A loop glycine, its backbone open to hydrogen bonding, marks the binding site on this type II toxin-antitoxin system RelE/ParE family toxin from Parabacteroides. Nearby lies a helical face bearing hydrophobic and positively charged side chains. The binder is a nanobody, numbered sequentially along its chain rather than by an antibody scheme. All structures here are modelled, and every statement about binding is a prediction drawn from them, not a measurement.

Target sequence: MAKIIEWTPTAQHNIEQITFFYQPLSSLYTAKLIRLLKASIDLLETNPQLGFVEPLLESCQVCFRSLVVGYYKIVYWIDRDIIYIAHIFDCRQSPDKLKEIAN

Starting nanobody: EVQLVESGGGLVQPGGSLRLSCAASGFTGIILFAAWFRQAPGKEREFVAESLIGEPPEYGASVVGRFTMSRDDSKNTVYLQMNSLRAEDTAVYYCAAVLVGSRGGGEEYWGQGTLVTVSS

The two are predicted to dock like this:
Amino acid sequence: MAKIIEWTPTAQHNIEQITFFYQPLSSLYTAKLIRLLKASIDLLETNPQLGFVEPLLESCQVCFRSLVVGYYKIVYWIDRDIIYIAHIFDCRQSPDKLKEIAN
Amino acid sequence: EVQLVESGGGLVQPGGSLRLSCAASGFTGIILFAAWFRQAPGKEREFVAESLIGEPPEYGASVVGRFTMSRDDSKNTVYLQMNSLRAEDTAVYYCAAVLVGSRGGGEEYWGQGTLVTVSS
Repeated sequence: MAKIIEWTPTAQHNIEQITFFYQPLSSLYTAKLIRLLKASIDLLETNPQLGFVEPLLESCQVCFRSLVVGYYKIVYWIDRDIIYIAHIFDCRQSPDKLKEIAN
Repeated sequence: EVQLVESGGGLVQPGGSLRLSCAASGFTGIILFAAWFRQAPGKEREFVAESLIGEPPEYGASVVGRFTMSRDDSKNTVYLQMNSLRAEDTAVYYCAAVLVGSRGGGEEYWGQGTLVTVSS
């Protein structure tokens, strides 16, 4: 049976920030990017292990996985029937900012 | 290394049909997004068709109703069925894709192209 996708407040905020930043620059680009990100997340419902185990978060008690789409990592973890979308991370940022999720 | 390989091009008469294939190899994932473009000699590259997984394909105005894009995700392959071909469809056809998964992907990849010639 397919997994259930749960968006954390942080991941929802990440999507809103992407929209806020890029919409004035190009509404077509923003729409395309959001479609790609959401389609990738939907794939996890039937492909929960599609993303790689995130090596930058390996010290965490939760096993985070990452799925790369363009310049973004979709960071998530699996708990039974639920996939929690933890973060939509811009890879153009320092990797140290990704490690902050573990704190 | 991730590669996209187009095939199925050739010489065909006006009104005929061809089926192009674009196979992704060298990765263990899914084609998230794929698109077909074409470029005739001396012309700019033209959008032909695109497919985002889980959604119906979209087409360029010059080909809508004649071309059909489809996918076989078990083979990491996309197809372009081209019917009612016309001389103006003569071009090199390119496949582009965004691949997602645990080995490679995330970036846009392009094939080398396959030539379609429509003439009597």

Initially, the binder's CDR1 residues Ile30, Leu32 and Phe33 and CDR2 residues Leu52 and Ile53 cover the target helix from Lys32 to Leu43. Binder Glu50 pairs with target Lys32, and binder Glu55 and Glu58 with target Arg35. In CDR3, Gly106 forms a backbone hydrogen bond with that loop glycine, target Gly70. Each trial makes replacements in the incumbent, the best design so far.

Trial 1. With E50Q, S102T and G106D, binding is expected to decrease sharply relative to the incumbent. No reliable pose emerges. Glutamine removes the charge facing target Lys32, and aspartate restricts the backbone that bonds to target Gly70, but their effects cannot be separated.

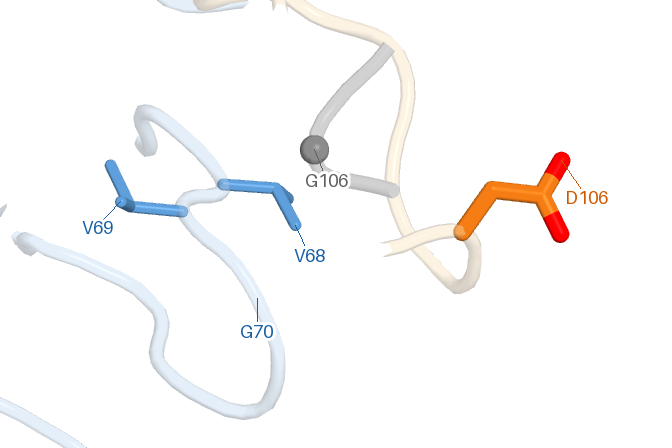
G106D laid onto the earlier pose near target Val68, Val69 and Gly70, with the old side chain gray, the new one orange and target residues blue. The close-ups each come from a single predicted structure, whose polar contacts are dashed; only those that persist from model to model count as bonds in the text.

Trial 2. Given E50Q and G101M, predicted binding drops steeply. The model cannot place the binder convincingly. Position 50 is again neutralized, while methionine adds bulk where glycine only grazed target Leu50 and Leu67.

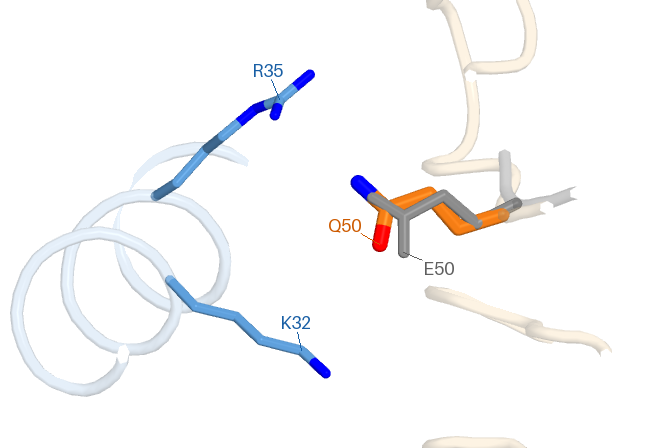
E50Q beside target Lys32 and Arg35.

Trial 3. Once I53T and G101M are introduced, the nanobody becomes a much weaker predicted binder. Its placement is again uncertain. Threonine offers target Leu43 less hydrophobic surface, though the replacement shared with trial 2 casts suspicion on Met101.

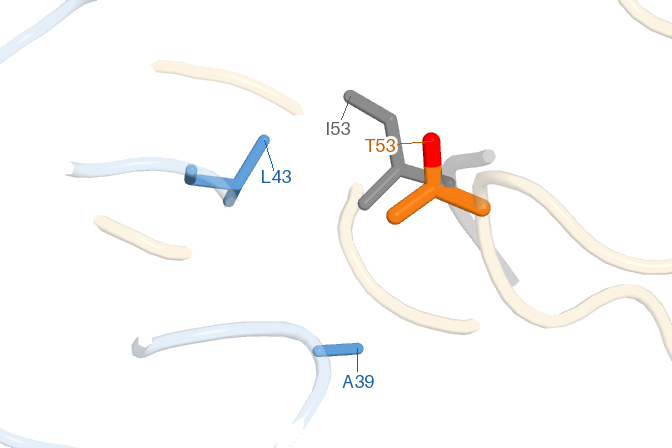
I53T beside target Ala39 and Leu43.

Trial 4. In silico, I30G, G106A and E107Y should greatly lower affinity. No dependable complex results. Glycine removes the side chain resting on target Leu43, Asn47 and Leu50, a plausible cost, although both CDR3 replacements may contribute.

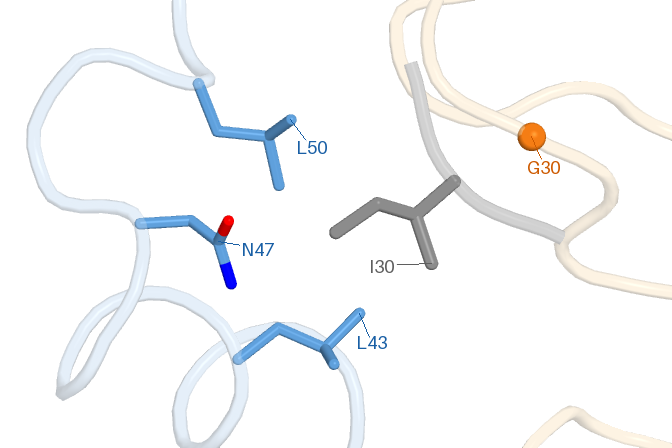
I30G beside target Leu43, Asn47 and Leu50.

Trial 5. Computed for S102T, G106D and E107L: tighter binding, and all three are carried forward. Asp106 trades the backbone bond to target Gly70 for a hydrogen bond to target Tyr71. Positions 102 and 107 previously lacked stable contacts; now Thr102 brushes target Val68, and Leu107 brushes target Tyr29, Leu36, Gly70 and Tyr71. Binder Val98 and Val100 settle against target Leu36 and Val69 respectively, and Gly101 bonds to the backbone of target Val68. These CDR3 gains apparently outweigh losing some CDR1 packing and the bridge to target Lys32. The contrast with trial 1 points to Leu107, the retained Glu50, or both.

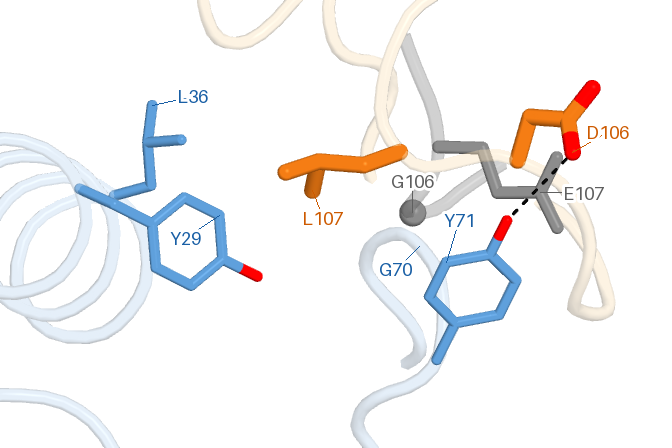
G106D and E107L near target Tyr29, Leu36, Gly70 and Tyr71, with the old binder laid onto the new pose.

Trial 6. For L32M and L99F, predicted binding goes down markedly. No credible pose remains. Binder Leu32 fitted against target Leu36 and Ala39, which flexible methionine may suit less well. Leu99 only skimmed target Val68 to Gly70, so contacts say little about phenylalanine's role.

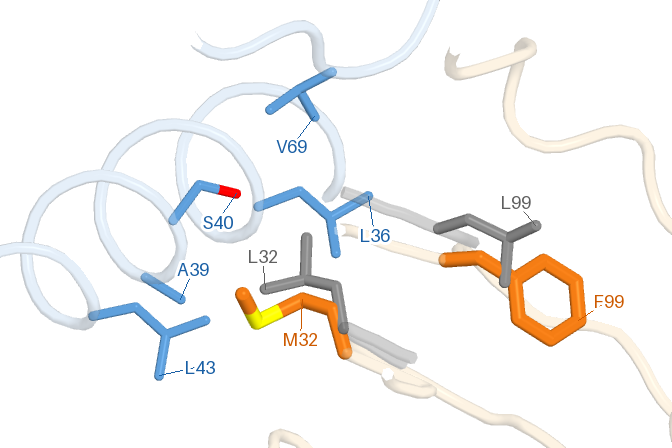
L32M and L99F near target Leu36, Ala39, Ser40, Leu43 and Val69.

Trial 7. With L99W and G104P, binding is expected to increase, making this the incumbent. Tryptophan stays as peripheral as leucine was. Proline, however, packs against target Val68, Tyr71 and Cys91, where glycine made only glancing contact with Val68 and Gly70. Its ring may also stiffen CDR3, making it the likelier contributor. Binder Val100 gains target Ser40, while Asp106 loses its hydrogen bond.

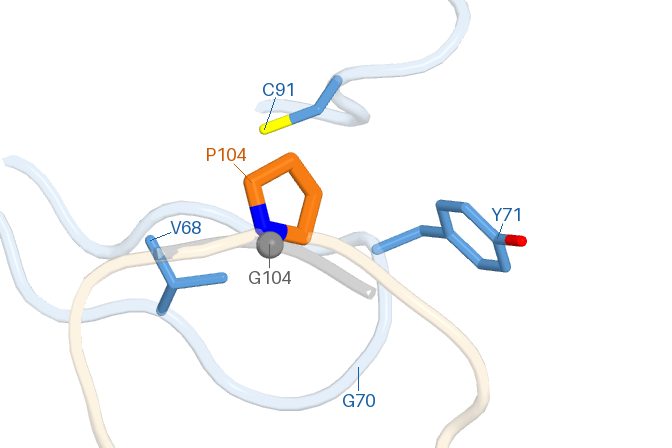
G104P beside target Val68, Gly70, Tyr71 and Cys91.

Trial 8. Given I53T and G101M, modelled binding drops. Thr53 still rests on target Leu43, and Met101 preserves the backbone bond to target Val68. Neighbouring binder Val100, though, loses target Ser40 and Val69, suggesting that a side chain at 101 unsettles the loop.

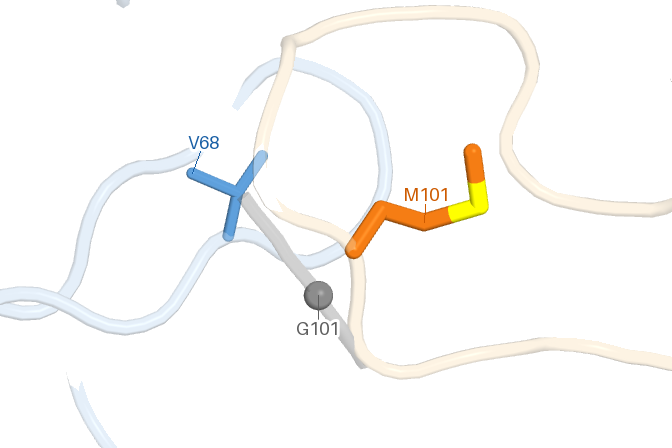
G101M beside target Val68.

Trial 9. Once I30L, E50W and T102N are introduced, the nanobody becomes a far weaker predicted binder. Leu30 and Asn102 preserve the incumbent's contacts with target Leu50 and Phe52, respectively. Glu50 had been paired with target Arg35, which uncharged tryptophan merely brushes, and binder Leu107 loses target Gly70. Lost charge complementarity is one possible cause.

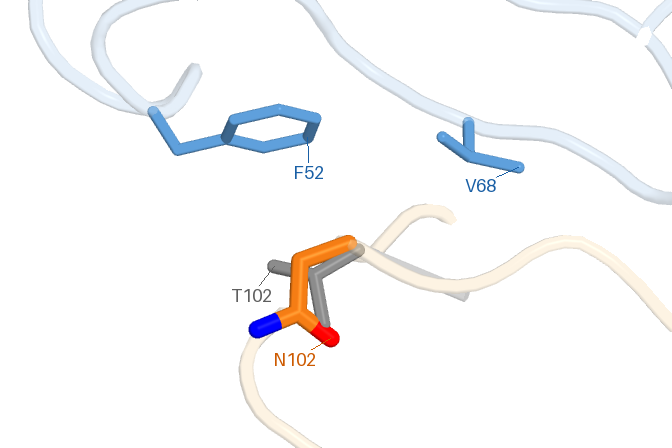
T102N beside target Phe52 and Val68.

Trial 10. In silico, L32V and D106A should lower affinity substantially. Valine retains target Leu36 and Ala39 and adds Leu43, while position 106 remains marginal. However, binder Phe33 loses target Leu36, and Pro104 loses target Tyr71, so the cost may lie in displaced neighbours.

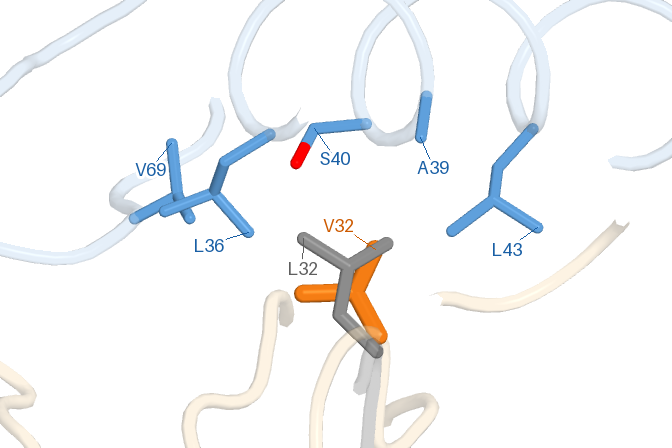
L32V beside target Leu36, Ala39, Ser40, Leu43 and Val69.

Trial 11. Computed for L32P and G105R: much weaker binding. The binder has no trustworthy placement. Proline may distort CDR1 where it meets target Leu36 and Ala39, and arginine may crowd the backbone bond between binder Gly105 and target Gly70.

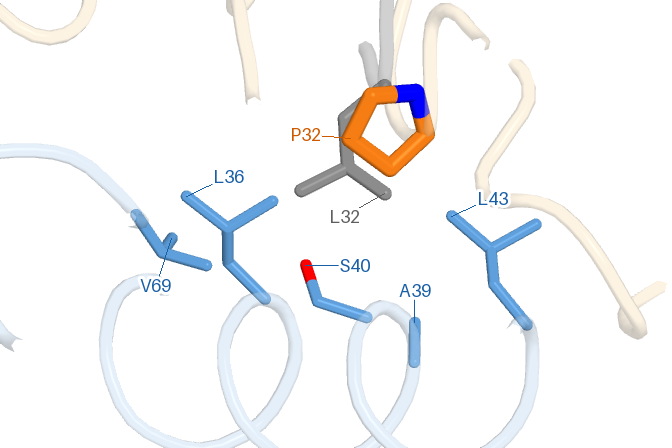
L32P beside target Leu36, Ala39, Ser40, Leu43 and Val69.

Trial 12. For P104M and L107D, predicted binding falls steeply. The model finds no convincing arrangement. Methionine gives up the rigid ring against target Val68, Tyr71 and Cys91, while aspartate puts charge where leucine packed against target Leu36, Val69 and Gly70. Either could be costly.

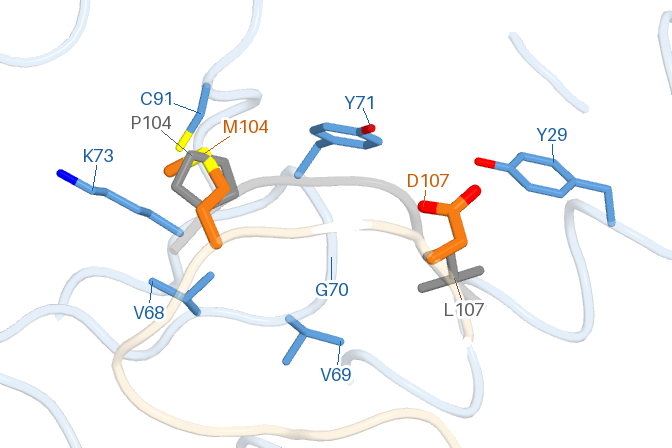
P104M and L107D near target Tyr29, Val68 to Tyr71, Lys73 and Cys91.

Trial 13. With I53T and W99L, binding is expected to increase, and both are kept. Thr53 maintains contact with target Leu43, and the restored Leu99 stays peripheral. Binder Ile30 and Val100 shift onto target Leu43, leaving target Leu50 and Ser40 respectively, and Glu50 loses its salt bridge. Closer packing around that leucine may explain the gain. Threonine's success here strengthens the case against Met101 in trials 3 and 8.

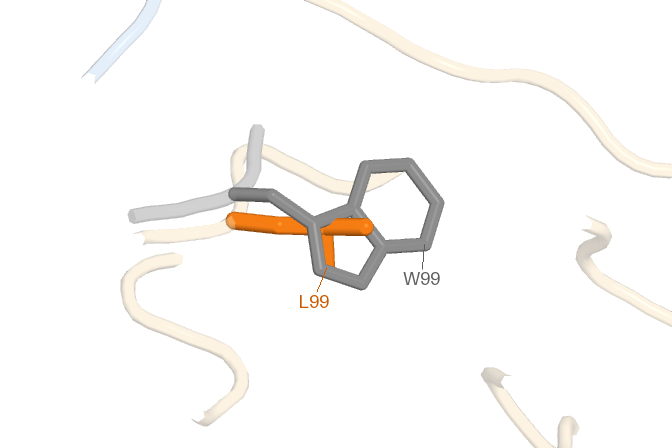
W99L, with no target residue close enough to be drawn.

Trial 14. Given T53I and G105H, predicted binding drops sharply. Ile53 still contacts target Leu43, but binder Val100 no longer does. Gly105 had bonded to the backbones of target Gly70 and Tyr71; histidine keeps only the first bond. Its new packing on target Val69 and a restored bridge from binder Glu50 to target Arg35 apparently cannot compensate.

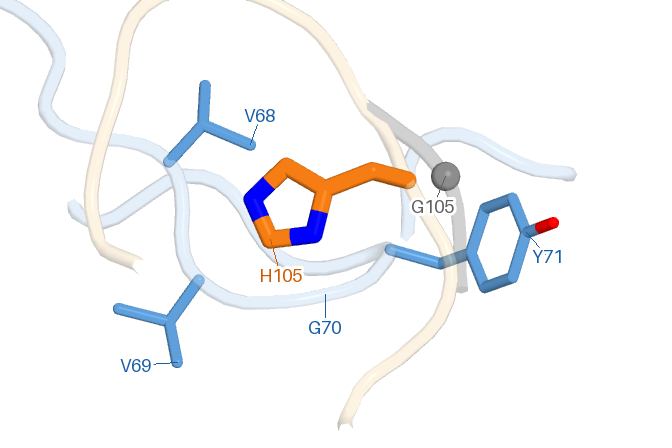
G105H beside target Val68, Val69, Gly70 and Tyr71.

Trial 15. Once L52E and G105D are introduced, the nanobody becomes a much weaker predicted binder. No pose is well supported. Glutamate might pair with target Arg35, but sacrifices leucine's hydrophobic packing against that residue and Ala39. Aspartate may disturb the backbone bonds at binder position 105.

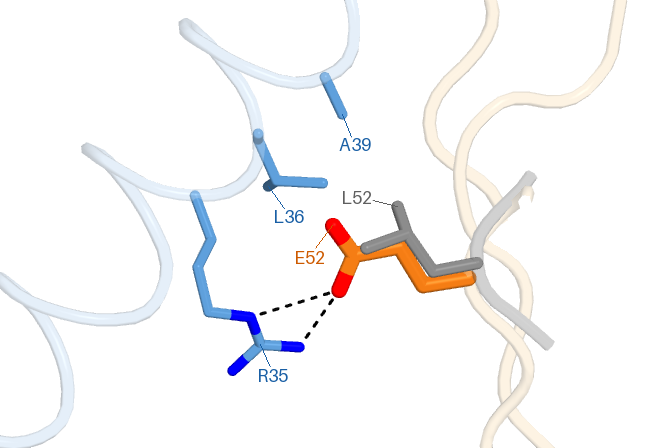
L52E beside target Arg35, Leu36 and Ala39.

Trial 16. In silico, L99I, V100M and G105Y should lower affinity. Ile99 remains marginal. Met100 reaches target Ser40 and Leu50 but abandons Leu43, as does binder Ile30, and Glu50 displaces binder Glu55 as the partner of target Arg35. Like histidine, Tyr105 loses the backbone bond to target Tyr71, suggesting that this close approach suits glycine.

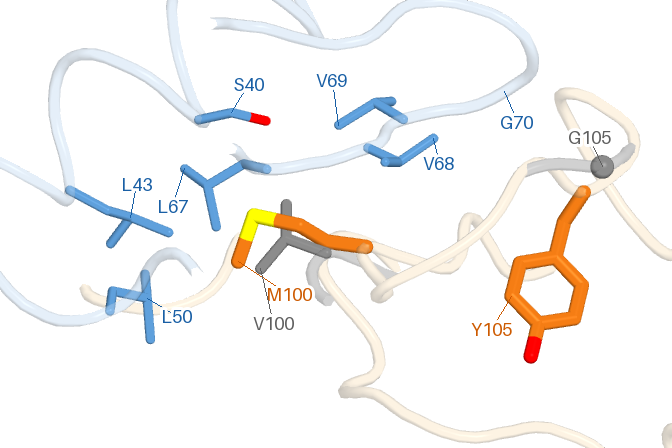
V100M and G105Y near target Ser40, Leu43, Leu50 and Leu67 to Gly70.

The best design is that of trial 13, carrying I53T, S102T, G104P, G106D and E107L. It has a confidently modelled interface and far stronger predicted binding than the start.

Final nanobody: EVQLVESGGGLVQPGGSLRLSCAASGFTGIILFAAWFRQAPGKEREFVAESLTGEPPEYGASVVGRFTMSRDDSKNTVYLQMNSLRAEDTAVYYCAAVLVGTRPGDLEYWGQGTLVTVSS

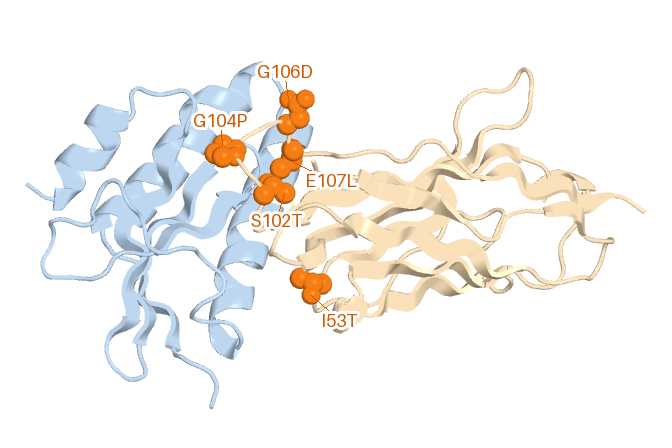
The final complex, with the target pale blue, the binder pale orange and side chains that differ from the start as orange spheres.

The predictions favor hydrophobic cover of the target helix combined with backbone pairing along its strand and loop. Binder Leu32, Phe33, Val98 and Leu107 cover target Leu36; binder Leu32 and Leu52 meet target Ala39; and binder Ile30, Leu32, Thr53 and Val100 surround target Leu43. Glycines are favored at binder positions 101 and 105, bonding to target Val68 and to Gly70 and Tyr71, with proline at 104 against target Val68 and Cys91. Binder Glu55 and Glu108 complement target Arg35 and Lys32, while position 99 needs no extra bulk.

The models disfavor side chains at binder positions 101 and 105, charge at 52 and 107, and replacing Leu32 or Glu50, although the latter ends without a salt bridge. Because every trial combines replacements, these preferences for individual positions remain inferences.